Q: Which surface of the target, a DUF669 domain-containing protein, does this 63-residue minibinder cover?

Target sequence: MKNIDWNNVKEAEEFERLPAGGYICVITGVEDFPDKEYLKVEFDILEGDYQSYFTRLAASLNFWAGNFIRSYKPKAQPFFKGFLTAVKESNPGFVFNNDENNLLSKTVGLTIGDEEYIGQDGKTKKRYYVEATRSVDAIRKGEFKVPDFKPLKDPGNPMAGFNPLPDDELPF

Starting binder: MTPEERRRDIAHGLLQDARAVAEADGENREEQLRVLEQFEDRFARDGNLSEETIDQLIDYFFN

Modelled complex:
Amino acid sequence: MKNIDWNNVKEAEEFERLPAGGYICVITGVEDFPDKEYLKVEFDILEGDYQSYFTRLAASLNFWAGNFIRSYKPKAQPFFKGFLTAVKESNPGFVFNNDENNLLSKTVGLTIGDEEYIGQDGKTKKRYYVEATRSVDAIRKGEFKVPDFKPLKDPGNPMAGFNPLPDDELPF
Amino acid sequence: MTPEERRRDIAHGLLQDARAVAEADGENREEQLRVLEQFEDRFARDGNLSEETIDQLIDYFFN
């Protein structure tokens, strides 16, 4: 065995978790999926104790976890409009004009929480989810609900209550 | 990022967007949430959704 100075070796640390809460964010990427009519919006935390959190996390995980989806199909349009209103209220002079690139570099408030899922290795893991979009001012004033933690439906038996629905038995 | 990991991210985001739509349905809220729960349970069990299942999710909740 080689002679290693263990006194100078730092133990591996678990990457810090982002607390559930409201955050002032900047939009760092937007991808349009016109065939299925939704946007994928990428963001990072703009200010505060967790500034640049998702950039730092991406270096650790090798993927960008700071994202959410907004459908612009008819039933989802009211929620897409709510997102645009939050951006408009946060960025004086903002005009969307059906050009998703106008969202780049804009600020917005996001409420971010945690949920559990079963990873591909069969282990219980956590991921972030964006619950709501808010104006930056709403975040600064604390005018938001802290998102609930979403545990697995039955943590003692991940398969309990699961009843696979064949595709031909879906109600539509 | 692999194509499978990208699809998983998309499915995750679509499920959250579909929950907002389902919860706002005044007349059919319980039915919408029951159907959504089946998609969510499949996603949680498999760690992903197929392209076909994603298309069914989109058509059911967003059209």

A: Its three helices cover target strands bearing Y38, I69 and Y129, a helical patch around F79, and the tail ending at F172. All structures and binding outcomes described here are computed, not measured.

Q: Trial 1 makes the binder substitutions A20W and V21F. Both original residues touch target F79, and V21 also meets target K75 and A76. Could the pair boost predicted binding?

A: No, predicted binding falls sharply, and the start remains the working design, the best so far. No reliable bound arrangement emerges. Two large rings may be more than this patch can accommodate.

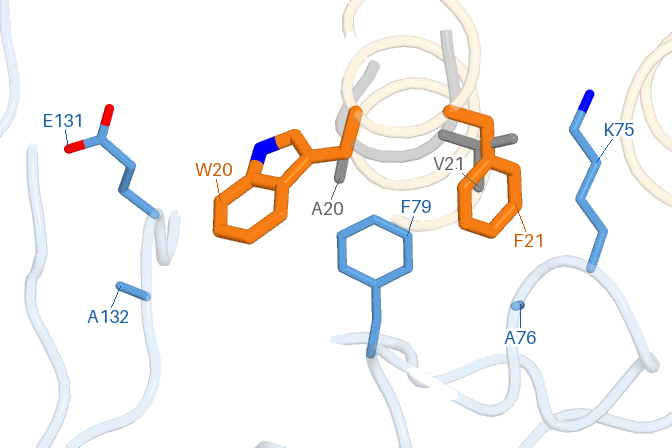
A20W and V21F near target K75, A76 and F79, with old side chains gray, new ones orange and target residues blue. The close-ups each come from a single predicted structure, whose polar contacts are dashed; some don't hold up in repeat predictions, and the text doesn't count them.

Q: Trial 2 combines A44F and N63Y. A44 grazes target I118 and L152, while N63 hydrogen-bonds to target K73. Do these impair binding?

A: Yes, predicted binding is badly impaired. F44 rests against target L152, but Y63 loses the hydrogen bond, which may outweigh the added packing.

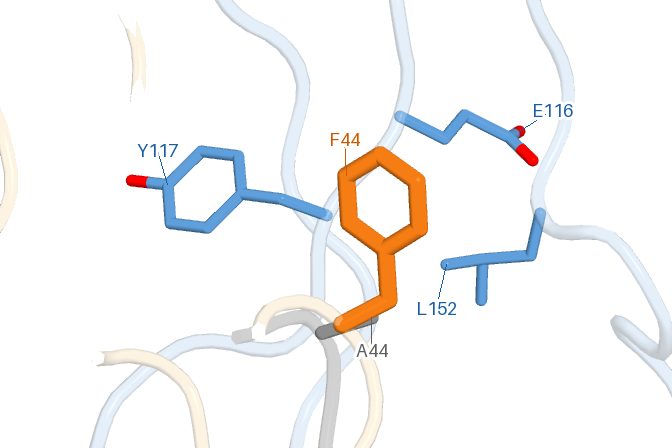
A44F beside target E116, Y117 and L152.

Q: Trial 3 brings L14M and R42V. L14 lies against target Y38 and I69, and R42 bonds to target D167 and the L165 backbone. Is modelled binding more or less avid?

A: Far less avid, by prediction. M14 keeps both partners, but V42 has no lasting contact and binder V35 loses target P171. Valine is perhaps too short to hold the target's tail.

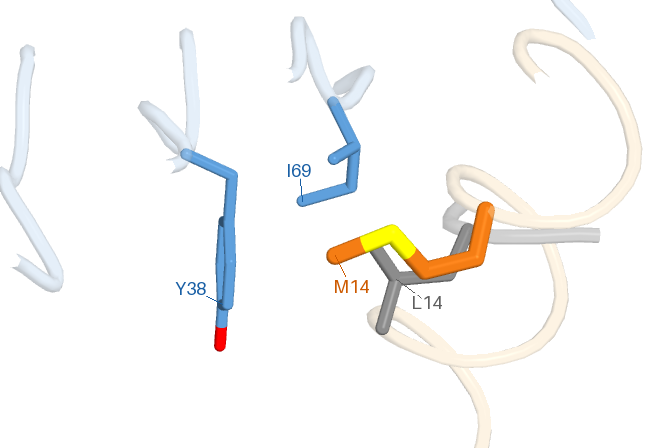
L14M beside target Y38 and I69.

Q: Trial 4 makes Q16H and I58Q. Q16 touches target Y129, and I58 touches target K36 and K73. Is weaker binding predicted?

A: No, comparable binding is expected, so the working design stays. H16 adds a hydrogen bond to target E115, Q58 meets target Y38 and K73, and binder E51 loses its salt bridge to target K36. Gains and losses may cancel.

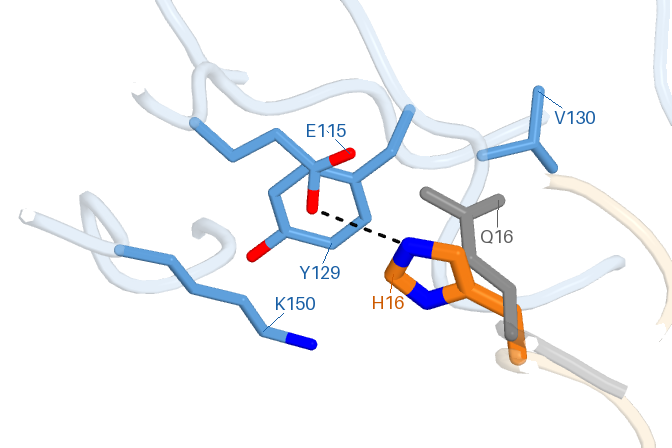
Q16H among target E115, Y129 and K150.

Q: Trial 5 pairs A20R with Q38R. A20 sits against target F79, and Q38 brushes target L170. Which way does computed affinity shift?

A: Upward, the predictions say, and this becomes the working design. R20 keeps target F79 and hydrogen-bonds to the backbone of target V130 and E131, while R38 forms a salt bridge with target E169. Arginine's long stem can pack while its tip donates hydrogen bonds. Together these gains seem to outweigh placing R20 near positive target R70, which loses its salt bridge to binder D17.

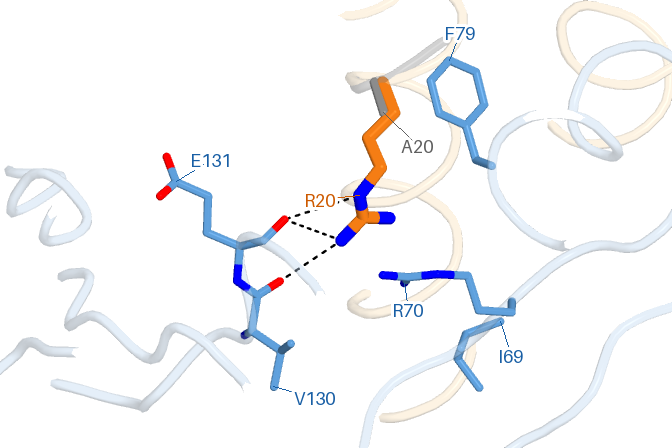
A20R among target R70, F79, V130 and E131.

Q: Trial 6 makes R20E and V21E, replacing that arginine and the valine against target K75, A76 and F79. Would this be expected to bind less well than the working design?

A: Yes, it is predicted to bind far less well, with no dependable placement on the target. Glutamate cannot donate arginine's hydrogen bonds, and burying a charge at position 21 is probably costly.

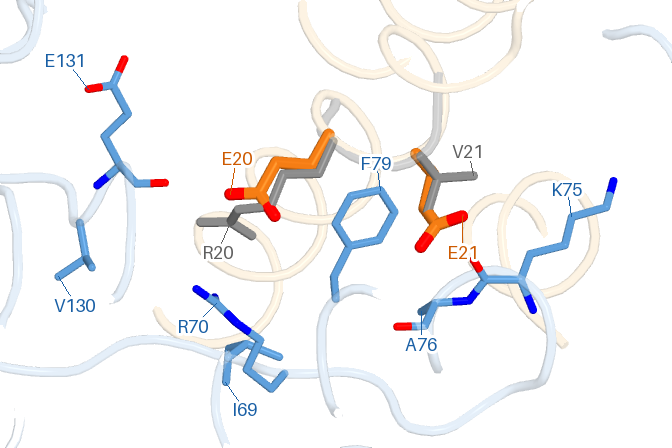
R20E and V21E laid onto the earlier design's pose, near target K75, F79, V130 and E131.

Q: Trial 7 makes I54L and I58L in helix 3. I54 skims target K36, and I58 now touches target K36, Y38 and K73. Could leucines strengthen modelled binding?

A: No, predicted binding weakens. L54 makes no persistent contact, L58 loses target Y38, and binder H12 and E51 lose bonds to target R127 and K36. Isoleucine's branching may fit this surface better.

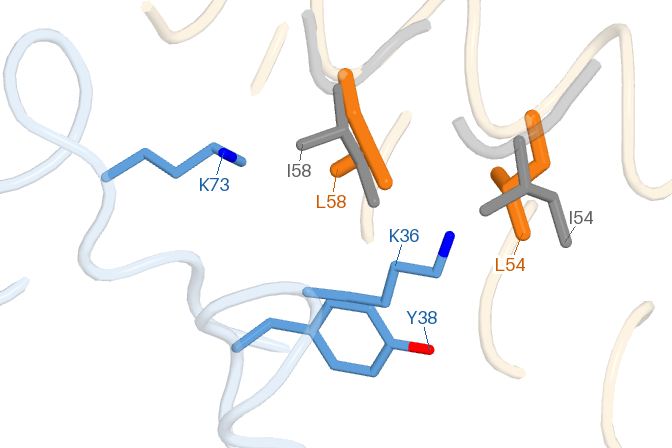
I54L and I58L beside target K36, Y38 and K73.

Q: Trial 8 introduces R38Y and D55Y, where the old residues form salt bridges with target E169 and K36 respectively. Does binding suffer?

A: Yes, severely in the prediction, which finds no convincing complex. Neutral tyrosines cannot replace either charge pair, a plausible cause, though neither substitution is tested alone.

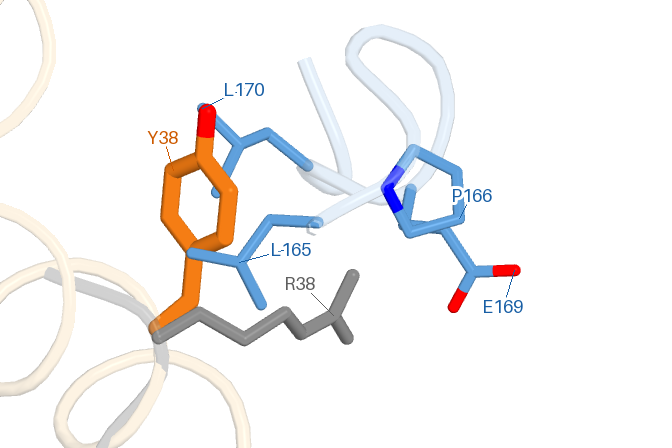
R38Y laid onto the earlier design's pose, near target L165, E169 and L170.

Q: Trial 9 makes Q56K and F62N. Q56 touches target F172, while F62 lies on target S71, K73 and A76 and shares a backbone hydrogen bond with K75. Is predicted binding tighter or looser?

A: Looser, as modelled. Both new residues keep those partners, although binder R20 loses its bond to target V130. The contacts explain little, but asparagine may fill the space less fully than a ring.

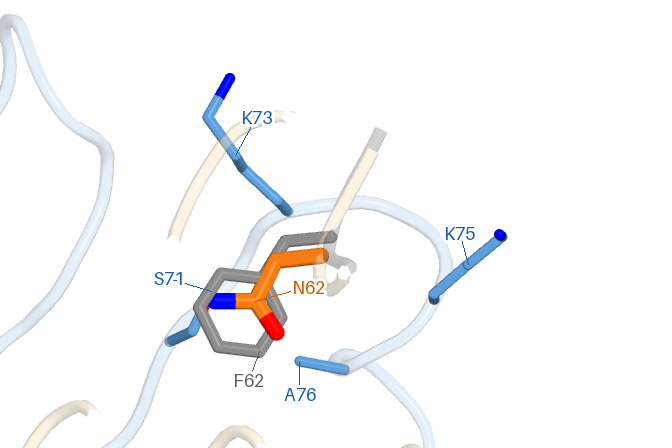
F62N among target S71, K73, K75 and A76.

Q: Trial 10 reverses two charges with R6E and R45E. R6 pairs with target E31 and touches F33, while R45 rests on target F162. Is the variant predicted to bind less well?

A: No, similar binding is expected, and the working design is unchanged. E6 sits near like-charged target E31, E45 has no stable contact, and binder D9 loses its salt bridge to target K40. The contacts do not explain this tolerance.

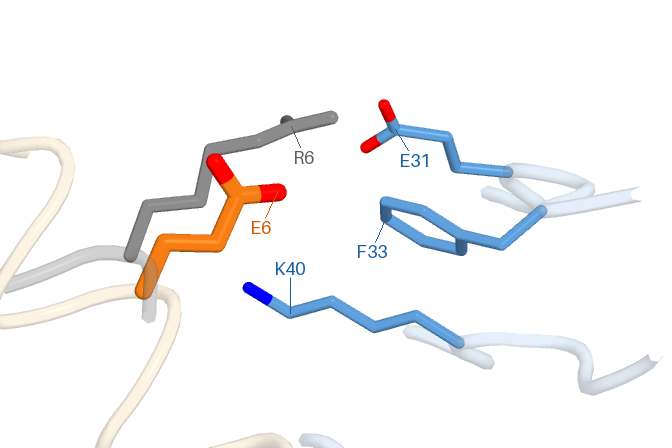
R6E near target E31, F33 and K40.

Q: Trial 11 puts F62P and N63D at the binder's end, where F62 covers target S71, K73 and A76 and N63 hydrogen-bonds to K73. In which direction does computed affinity move?

A: Steeply downward, by prediction. P62 touches only target K75, and D63 makes just glancing contacts. Proline lacks both the aromatic ring and a backbone amide hydrogen, which may explain the lost packing and the lost backbone bond to K75.

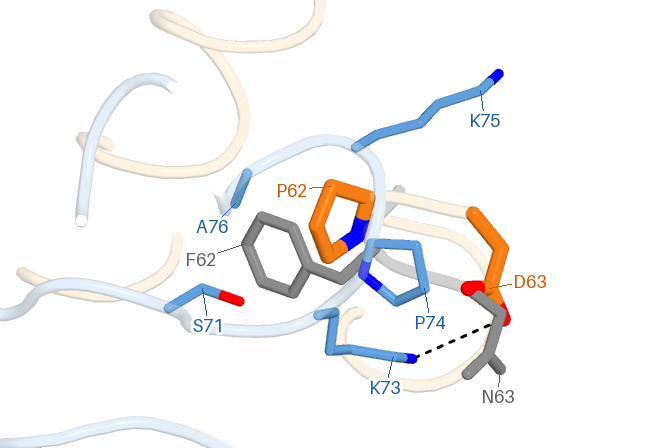
F62P and N63D beside target S71, K73, K75 and A76.

Q: Trial 12 combines R6E with G13N. R6 bridges to target E31, and G13 scarcely reaches target I69. Would this variant be expected to bind less well?

A: Yes, computed binding is weaker. E6 loses steady contact, while N13 packs against target I69 and hydrogen-bonds to target N67. Since R6E is tolerated alongside R45E, suspicion falls on G13N: a side chain here may crowd the interface despite adding contacts.

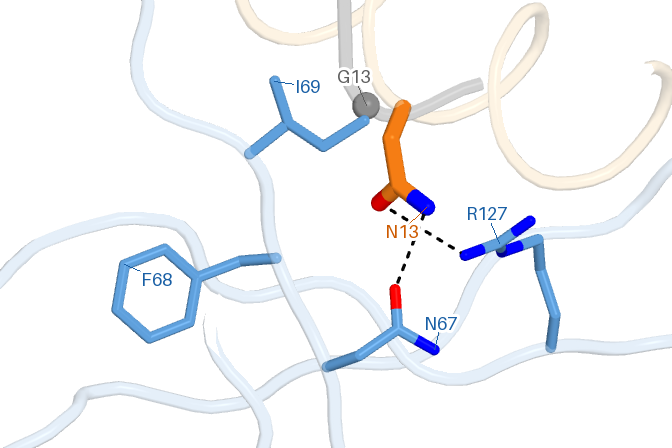
G13N near target N67, I69 and R127.

Q: Trial 13 makes F61A and F62Y. F61 only brushes target K75, next to F62's site on target S71, K73 and A76. Could these improve modelled binding?

A: No, predicted binding stays level, and neither is kept. Y62 retains the packing without the backbone bond, and binder D25 gains a salt bridge to target K75. Either ring seems acceptable at 62, while the one at 61 appears dispensable.

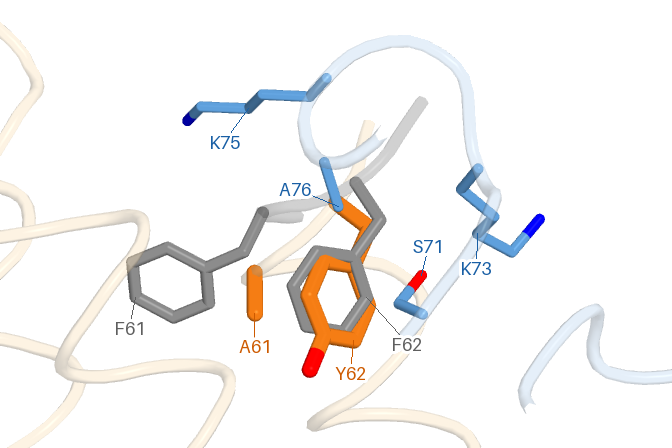
F61A and F62Y near target S71, K73, K75 and A76.

Q: Trial 14 pairs D17Q with R42W. In the working design, D17 hydrogen-bonds to the backbone of target S71, and R42 only grazes target D167 and L170. Is binding impaired?

A: No, it is predicted to remain about the same, so the working design stands. Q17 keeps the bond and adds packing against target R70, and W42 reaches target F162 and P164. Losses elsewhere, including binder D41's salt bridge to target K153, may offset this.

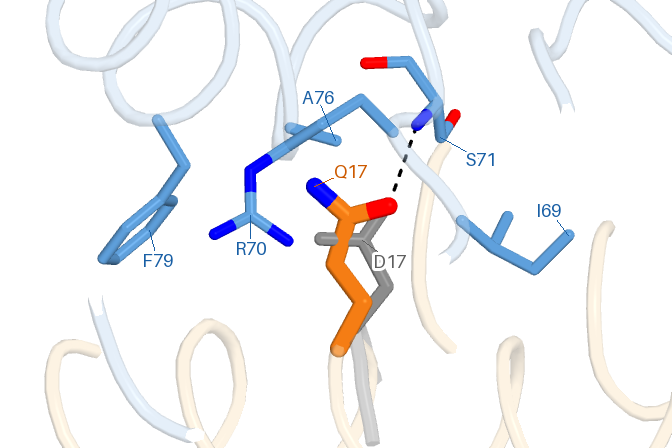
D17Q beside target I69, R70 and S71.

Q: Trial 15 makes D9R and A44K. D9 forms a salt bridge with target K40, and A44 has no regular partner. Is the variant expected to bind more or less avidly?

A: Much less avidly, according to the predictions. R9 lies against target F63 and K44 against target L152. Replacing an acid with a positive residue near K40 is a likely cost, though position 44 may also resist larger side chains.

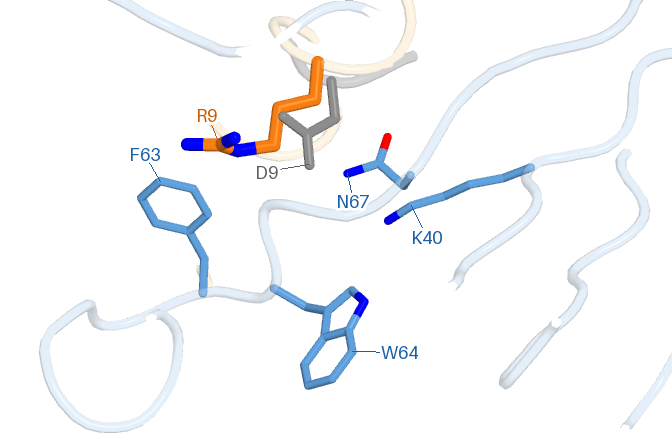
D9R near target K40, F63 and N67.

Q: Trial 16 introduces R20Y and R45F. R20 touches target F79 and bonds to the V130 and E131 backbone, while R45 touches target F162. Is poorer binding expected?

A: Yes, weaker binding is predicted. Y20 keeps F79 and the E131 bond but misses V130, and F45 leaves F162. Tyrosine's hydroxyl probably cannot match arginine's several hydrogen-bond donors, although either substitution could be responsible.

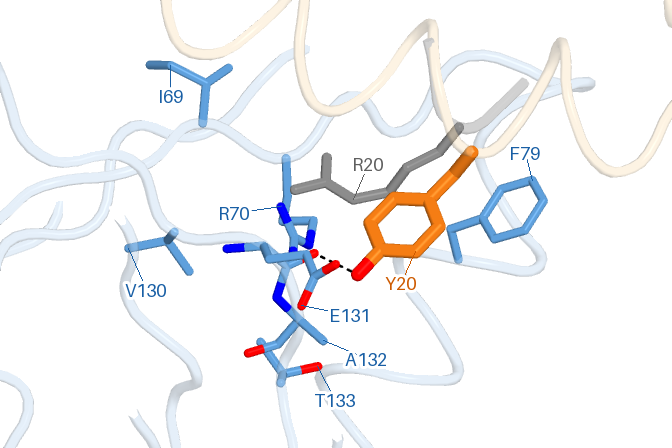
R20Y among target F79, V130 and E131.

Q: Trial 17 makes Q16K and D17E. Q16 touches target Y129 and hydrogen-bonds to target K150, while D17 bonds to the target's S71 backbone. Which way does modelled affinity go?

A: Predicted affinity rises, and both substitutions are kept. K16 still touches Y129 and forms a salt bridge with target E115, despite the nearby K150. E17 keeps the S71 bond and bridges to target R70, probably helped by its extra methylene. Each now faces an opposite charge, but their contributions cannot be separated.

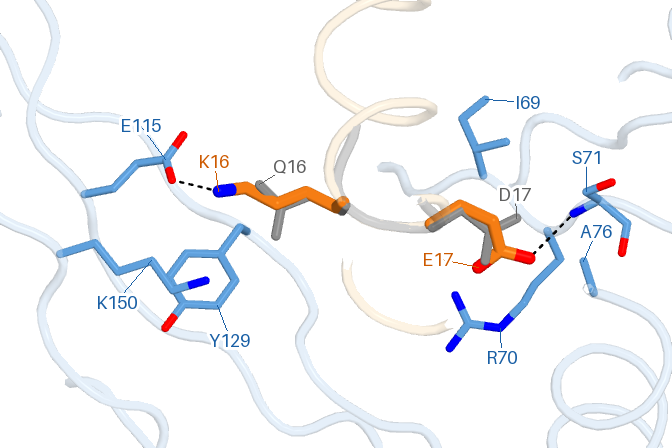
Q16K and D17E among target R70, S71, E115 and Y129.

Q: Which design is best overall?

A: The one carrying Q16K, D17E, A20R and Q38R, which is predicted to bind far better than the start.

Its sequence: MTPEERRRDIAHGLLKEARRVAEADGENREEQLRVLERFEDRFARDGNLSEETIDQLIDYFFN

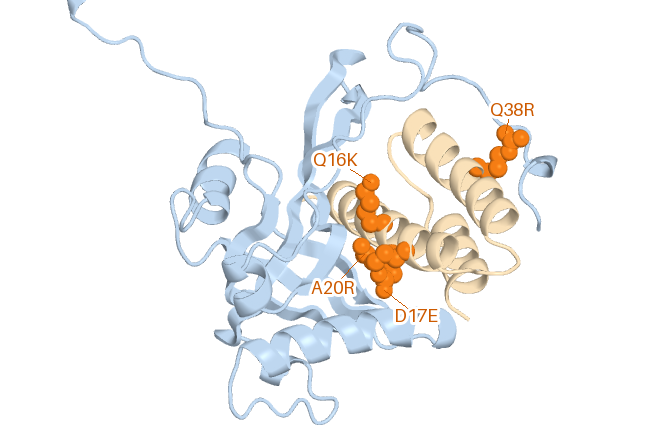
The whole final complex, with the target pale blue, the binder pale orange and side chains that differ from the start as orange spheres.

Q: What does this target want from a binder?

A: The predictions favor long, charged side chains along helix 1: lysine at 16 for target E115, glutamate at 17 for target R70, and arginine at 20 for target F79 and the nearby backbone. Arginine at 38 accompanies one gain, but its salt bridge is absent from the final model.

They also favor keeping binder D9 opposite target K40, glycine at 13, compact hydrophobic residues at 14 and 21, a long side chain at 42, D55 opposite target K36, isoleucine at 58, and an aromatic ring at 62 followed by asparagine. They disfavor paired aromatics or acids at 20 and 21, tyrosines at 38 and 55, bulk at 44, and proline at 62. Because every trial changes two residues, these preferences for individual positions remain inferences.